# Redesigning a minibinder against a cysteine methyltransferase

Target, cysteine methyltransferase: MSAVDAEEYVERVLACVEQIPPGRVSTYGAIAAVIGGGPRQVGSVMAHHGGPVPWWRVVRADGSLPPSHDGRATAHYDDEGTPYNSNGRVQMREAFWDPAEPDD

Starting binder: MSLKERMKKALKELLKKKGGDRVKAAKEFFKKWKKELKKAKKEDKKLYRMIKRFAKQMERATPKTVWEIVEELEKNL

Backbone model:
């Protein structure tokens, strides 16, 4: 993959994250299913480039965030009405938003 | 001095603010720098894109989250 293709991939991930509505979340795997690559590659983009986008809206399948962002997300969830448990995990049954079906 | 360096200097001054004026100052910072970087976006398209994204976050920010966005920008510069 050329350097131009890598930059385009980063932008596709970030644009996808920007589509997630407030109060909702998606997963690394769900994003990868739409834009390509794998959940690890999406995770790498988020770790290195995700600061400018609503990074708290991208979680693991169990509703948890990677440790590097832990502790900052709950203020955003409170602001947006995102349901989460006392341990900080997003309640995925209520909050999951599928980027393959963005009409919800 | 480059546009990025001028913004970094202004960011250092913003980070010194305390109290309620911090929220207003932060919102004004992103509004100003989005405008400035748009005028010169050919010089640093990535910086403009980044600041436009932070400014969008700032539009929805509350007093509880405003300062976390400022600190996130600092980490990205």
């Amino acid at each position: 993959m050329s350097a131009v293709d890598a930059e385009e991939y980063v932008e596709r991930v970030l644009a996808c994250v920007e589509q997630i509505p407030p109060g909702r979340v998606s997963t690394y795997g769900a994003i990868a299913a739409v834009i390509g690559g794998g959940p690890r590659q999406v995770g790498s983009v988020m770790a290195h480039h995700g600061g400018p986008v609503p990074w708290w809206r991208v979680v693991r399948a169990d509703g948890s965030l990677p440790p590097s962002h832990d502790g900052r997300a709950t203020a955003h969830y409170d602001d947006e009405g995102t349901p989460y448990n006392s341990n900080g995990r997003v309640q995925m049954r209520e909050a999951f938003w599928d980027p393959a079906e963005p009409d919800d | 001095m480059s546009l990025k360096e001028r913004m970094k200097k202004a960011l250092k001054e913003l980070l010194k603010k305390k109290g309620g004026d911090r929220v207003k100052a932060a919102k004004e910072f992103f509004k100003k720098w989005k405008k400035e970087l748009k005028k010169a976006k050919k010089e640093d398209k990535k910086l403009y894109r980044m600041i436009k994204r932070f400014a969008k976050q700032m539009e929805r920010a509350t007093p509880k989250t405003v300062w976390e966005i400022v600190e996130e920008l600092e980490k990205n510069l």

Nothing here was measured in the lab: every structure and every outcome is a computed prediction.

## 1. M50→W and N76→Q

The thing to know about M50→W with N76→Q is that the pair weakened the predicted interaction. In the parent, the best design so far and here the starting binder, M50 on helix 3 rested against target P52, while N76 on helix 4 only grazed target G51 and P52. The candidate could not be placed on the target with confidence. Tryptophan may have been too bulky for the space a flexible methionine had filled, but the swaps came together, so neither could be singled out. Both were dropped.

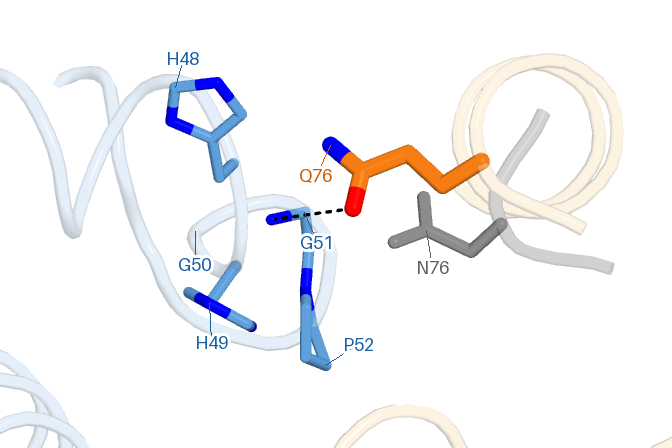
The N76→Q swap near target H48, H49, G50, G51 and P52, with the old side chain gray, the new one orange and target residues blue. The close-ups each come from a single predicted structure, whose polar contacts are dashed; a bond that most other predictions lack is treated as absent in the text.

## 2. K46→Y and F54→W

At first pass, K46→Y with F54→W seemed to hurt predicted binding badly. Both positions lay on helix 3, where K46 had formed a salt bridge with target E7 and F54 had lain against target G51 and P52. Tyrosine removed the charge from the first site and tryptophan enlarged the ring at the second. Either might have explained why no reliable binding mode emerged, and the parent stayed.

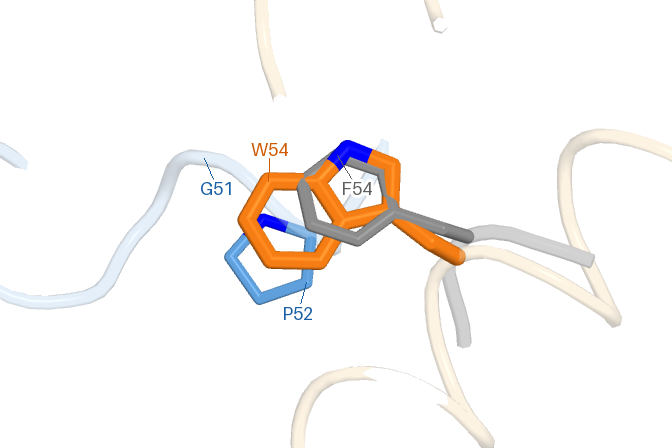
The F54→W swap beside target G51 and P52.

## 3. R49→H

For the R49→H candidate, the computed verdict was a roughly equivalent binder. R49, on helix 3, had leaned on target E11, whereas the shorter, mostly neutral histidine made no lasting contact. Elsewhere, binder E68 picked up a salt bridge with target R72. Either the contact at position 49 was worth little or the new bridge offset its loss. With no clear gain, arginine was kept.

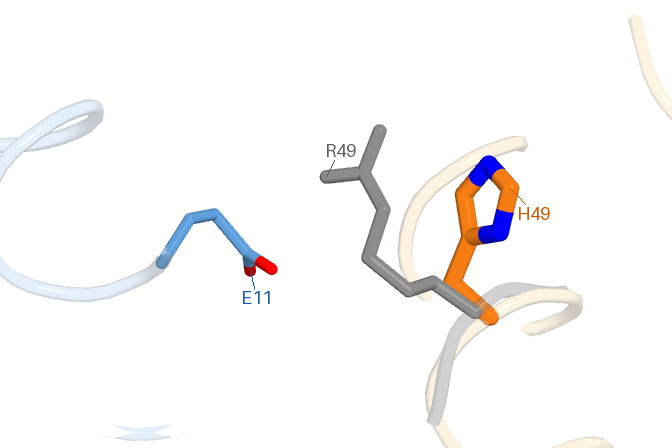
The R49→H swap beside target E11.

## 4. F54→W

Carrying F54→W alone, the binder was predicted to attach less firmly. Phenylalanine had covered target G51 and P52, a stretch of loop where exposed backbone and a proline ring make a natural seat for an aromatic side chain. With tryptophan the placement became uncertain, perhaps because the larger ring no longer fitted that seat. The loss was smaller than in candidate 2, suggesting that K46→Y had added harm of its own there. F54 stayed.

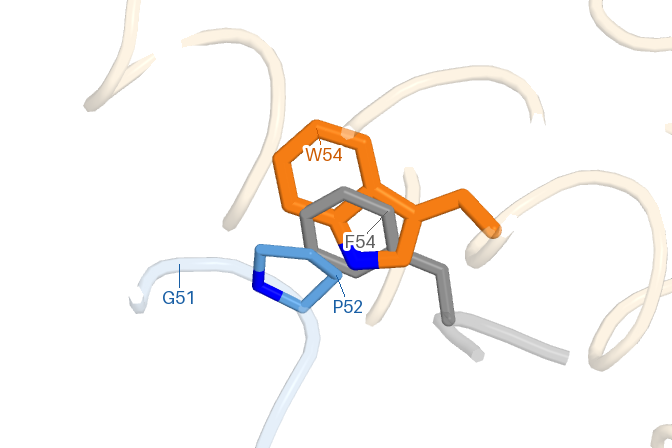
The F54→W swap next to target G51 and P52.

## 5. R53→M

When R53→M was assessed, its predicted binding was far weaker than the parent's. From helix 3, R53 had formed salt bridges with target E11 and E18 while lying against L14, E18 and P52. Methionine could plausibly mimic the greasy stem of arginine, but it offered the glutamates no charge. The candidate had no convincing pose, which suggested that hydrophobic contact alone was not enough here, and it was discarded.

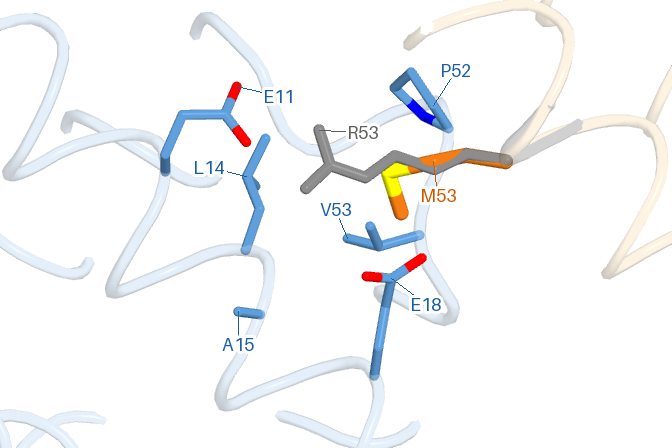
The R53→M swap, overlaid on the parent's pose, among target E11, L14, A15, E18, P52 and V53.

## 6. Q57→R

The Q57→R candidate behaved as an improved binder in the prediction. Q57, on helix 3, had hydrogen-bonded to the backbone of target G51, P52 and V53 and rested on W56. Arginine kept the bond to G51, gave up the others, and lay along P52, V53 and W56. Its long stem and flat guanidinium group probably covered this patch better while still donating a hydrogen bond.

The contacts of helix 4 changed too. Binder E68 gained a hydrogen bond to target H76, and binder E72 left target G51 and bonded to W55, so part of the benefit may have been indirect. This candidate became the parent.

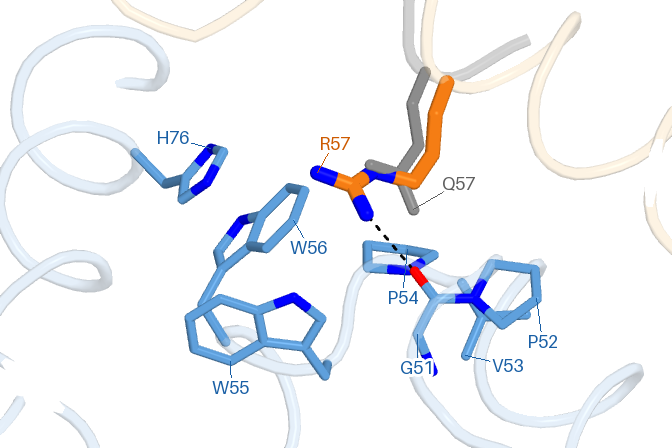
The Q57→R swap among target G51, P52, V53, P54, W55, W56 and H76.

## 7. R53→M and E68→S

The main point about R53→M with E68→S is that it greatly weakened the modelled interaction. Methionine again removed the charge that had paired with target E11 and E18. On helix 4, E68 had lain against target R72 and H76 and hydrogen-bonded to the histidine, a reach that serine was unlikely to match. No dependable pose was found. Since R53→M had been very damaging alone, this said little about E68→S, and neither swap was kept.

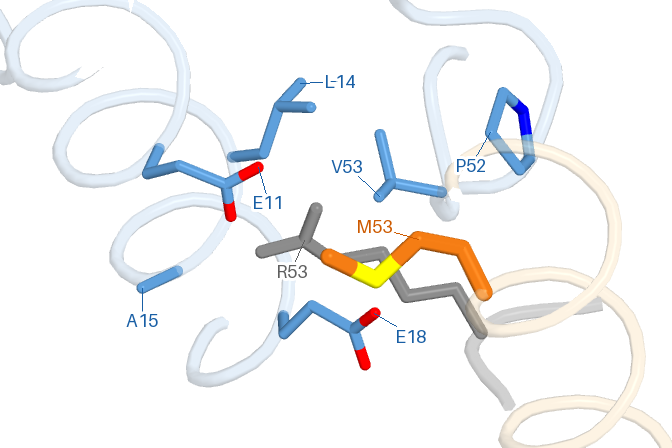
The R53→M swap near target E11, L14, A15, E18, P52 and V53.

## 8. K46→E and R57→I

On a quick look, K46→E with R57→I seemed to hurt predicted binding severely. By now binder K46 only brushed target E7, though a glutamate there would have set like charges near each other. Binder R57 had more to lose, since the short, branched isoleucine could not bond to the target G51 backbone and probably could not span P52, V53 and W56. The complex was left unresolved, the blame could not be divided, and the parent stood.

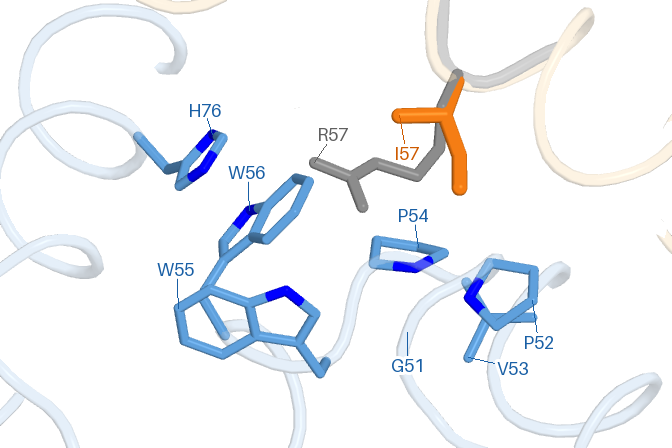
The R57→I swap, overlaid on the parent's pose, among target G51, P52, V53, P54, W55, W56 and H76.

## 9. R57→Y

For R57→Y, the predicted verdict was a heavily impaired binder. Tyrosine might have been expected to suit target P52 and W56, yet no trustworthy pose replaced the one arginine had held. Glutamine and arginine, which had both been accommodated here, are flexible and had both donated a hydrogen bond to the target G51 backbone. A rigid ring probably could not aim its hydroxyl the same way. Binder R57 was retained.

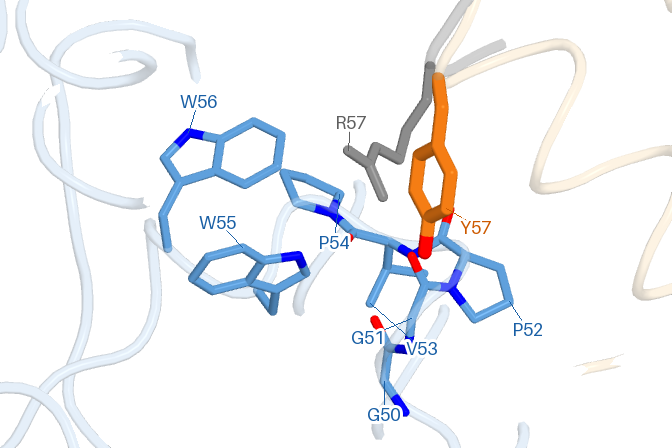
The R57→Y swap, overlaid on the parent's pose, near target G50, G51, P52, V53, P54, W55 and W56.

## 10. R53→Q

With R53→Q, the binder was expected to attach much less firmly. Glutamine can donate hydrogen bonds, but it is neutral and shorter than arginine, so it could not reproduce the salt bridges to target E11 and E18. As with methionine, the binder found no well-defined position. Polarity alone was apparently no substitute either, and the swap was rejected.

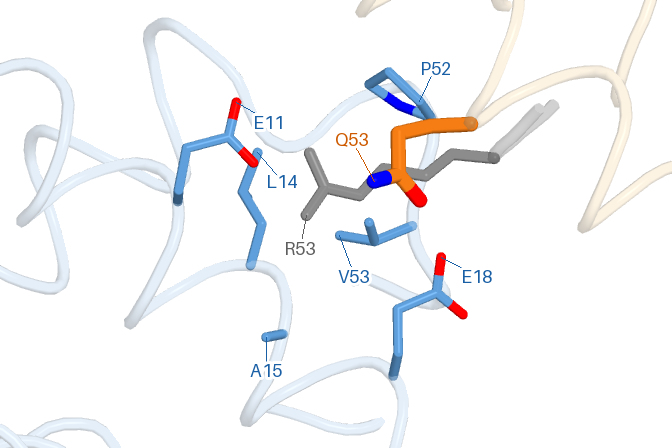
The R53→Q swap among target E11, L14, A15, E18, P52 and V53.

## 11. K64→P

The K64→P candidate was assessed next, and its computed binding was weaker than the parent's. K64, in the loop between helices 3 and 4, had only skimmed target D79, and proline made no persistent contact. So small a change in contacts did not really explain the loss. Proline may have distorted a loop that presented other residues to the target, or the lysine's charge may have helped near the acidic target D78 and D79. K64 stayed.

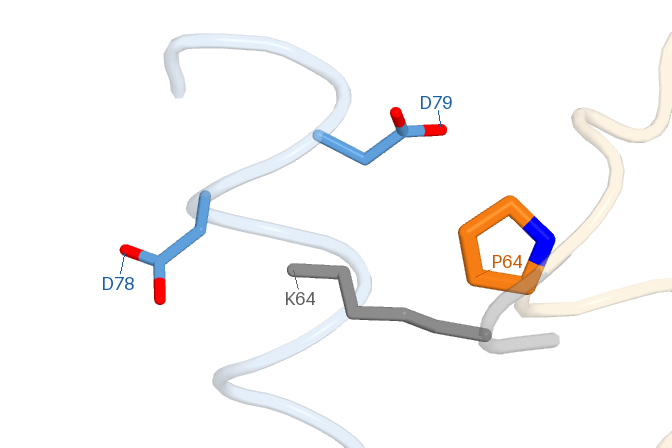
The K64→P swap near target D78 and D79.

## 12. R53→K

The R53→K candidate behaved as a badly compromised binder in the model. Lysine preserved the positive charge, and still no credible pose emerged. Arginine's broad guanidinium can hydrogen-bond in several directions, which probably let it engage target E11 and E18 together while its stem lay by L14 and P52. Taken with methionine and glutamine, this pointed to a need for arginine's shape and reach as well as its charge. The parent was unchanged.

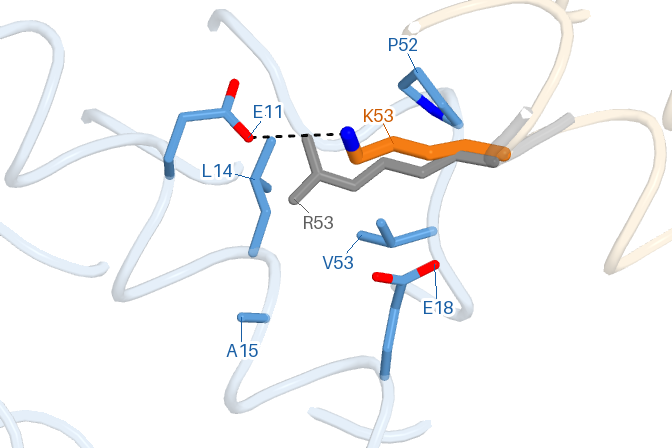
The R53→K swap among target E11, L14, A15, E18, P52 and V53.

## 13. T62→S and N76→S

What matters about T62→S with N76→S is that the pair greatly strengthened the predicted interaction. In the loop, binder T62 had both hydrogen-bonded to and pressed against target D79; serine, lacking the methyl group, kept just the hydrogen bond. On helix 4, N76 had marginally touched target P52, and S76 had no regular contact. Binder K64, meanwhile, settled against target A75.

These modest changes did not account for so large a gain. Smaller side chains may have let the loop and helix seat more comfortably, but neither swap was tried alone. Both went forward into the new parent.

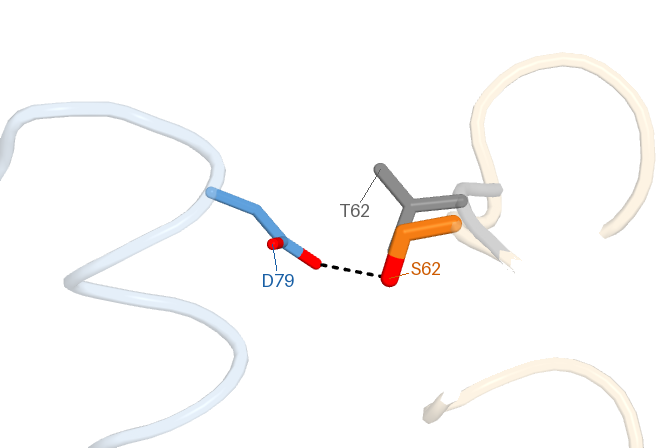
The T62→S swap beside target D79.

## 14. F54→I

At first pass, F54→I seemed to do great harm to predicted binding. Isoleucine kept the position hydrophobic but replaced the flat ring over target G51 and P52 with a branched side chain, and the binder could no longer be positioned reliably. With tryptophan also disfavored, the site appeared to need both the size and the flatness of phenylalanine. F54 was kept.

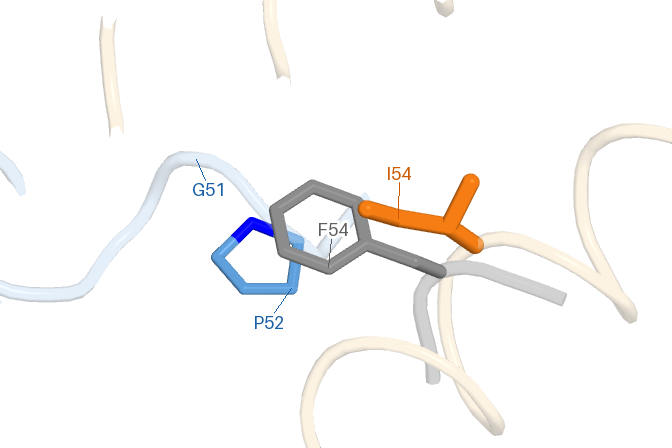
The F54→I swap beside target G51 and P52.

## 15. R53→K and E72→Y

For R53→K with E72→Y, the modelled verdict was a severely impaired binder. Lysine again replaced the arginine that had bridged target E11 and E18, while tyrosine replaced a helix 4 glutamate that had hydrogen-bonded to target W55. The pose was unreliable. R53→K had already caused a large loss by itself, so all that could be said of the tyrosine was that it did not rescue it. Both were dropped.

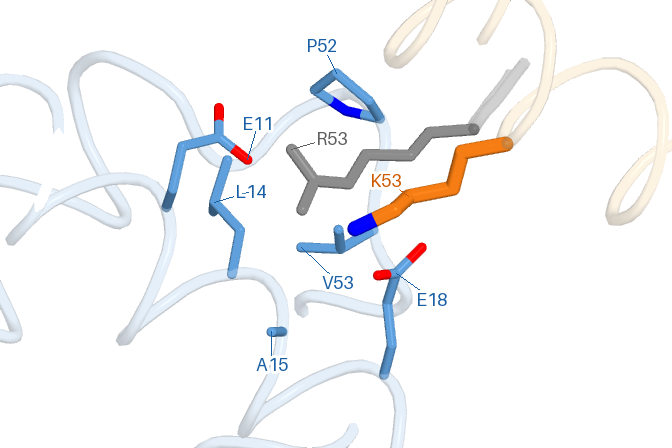
The R53→K swap, overlaid on the parent's pose, near target E11, L14, A15, E18, P52 and V53.

## 16. E72→D

Carrying E72→D, the binder was predicted to attach more firmly. Aspartate kept the hydrogen bond to target W55 and added a salt bridge with target R72. Binder E68 also paired with that arginine, and binder R60 no longer sat close to the like-charged target R57. The shorter side chain probably held its carboxylate where it could serve both the tryptophan and the arginine. The swap was kept.

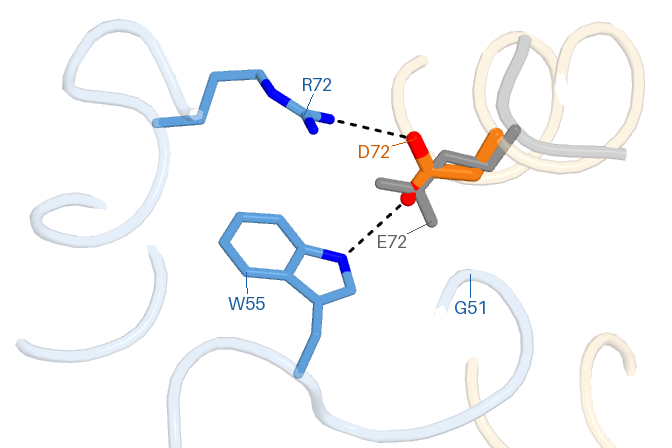
The binder's E72→D swap near target G51, W55 and R72.

## The resulting design

Candidate 16 was the best overall, carrying Q57→R, T62→S, E72→D and N76→S. It was predicted to bind far better than the starting design, with a confidently modelled interface.

Final binder: MSLKERMKKALKELLKKKGGDRVKAAKEFFKKWKKELKKAKKEDKKLYRMIKRFAKRMERASPKTVWEIVEDLEKSL

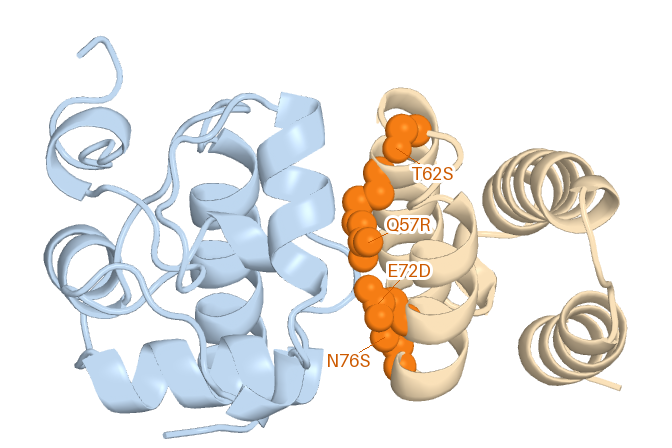
The whole final complex, with the target pale blue, the binder pale orange and the side chains that differ from the start as orange spheres.

## What this target wants from a binder

On helix 3, the predictions favored arginine at 53 to bridge target E11 and E18, and phenylalanine at 54 to cover target G51 and P52. At 57 they favored another arginine, bonding to the target G51 backbone and lying along P52, V53 and W56. Binder R49 ended up paired with target E11, although histidine had done about as well earlier.

In the loop, the best design used a small hydroxyl at 62 and lysine at 64 to meet target D79, with T65 against target H76. On helix 4, the predictions favored acidic side chains facing target R72, with E68 also bonding to target H76 and the short D72 to target W55. Serine at 76 was favored only in company with serine at 62.

The swaps to avoid, by these predictions, were methionine, glutamine or even lysine at 53, tryptophan or isoleucine at 54, tyrosine at 57 and proline at 64. Every candidate that introduced a tryptophan or tyrosine fared worse, though some carried other swaps too. Apart from the longer arginine at 57, the predicted gains came from trimming side chains while keeping their hydrogen bonds to the target.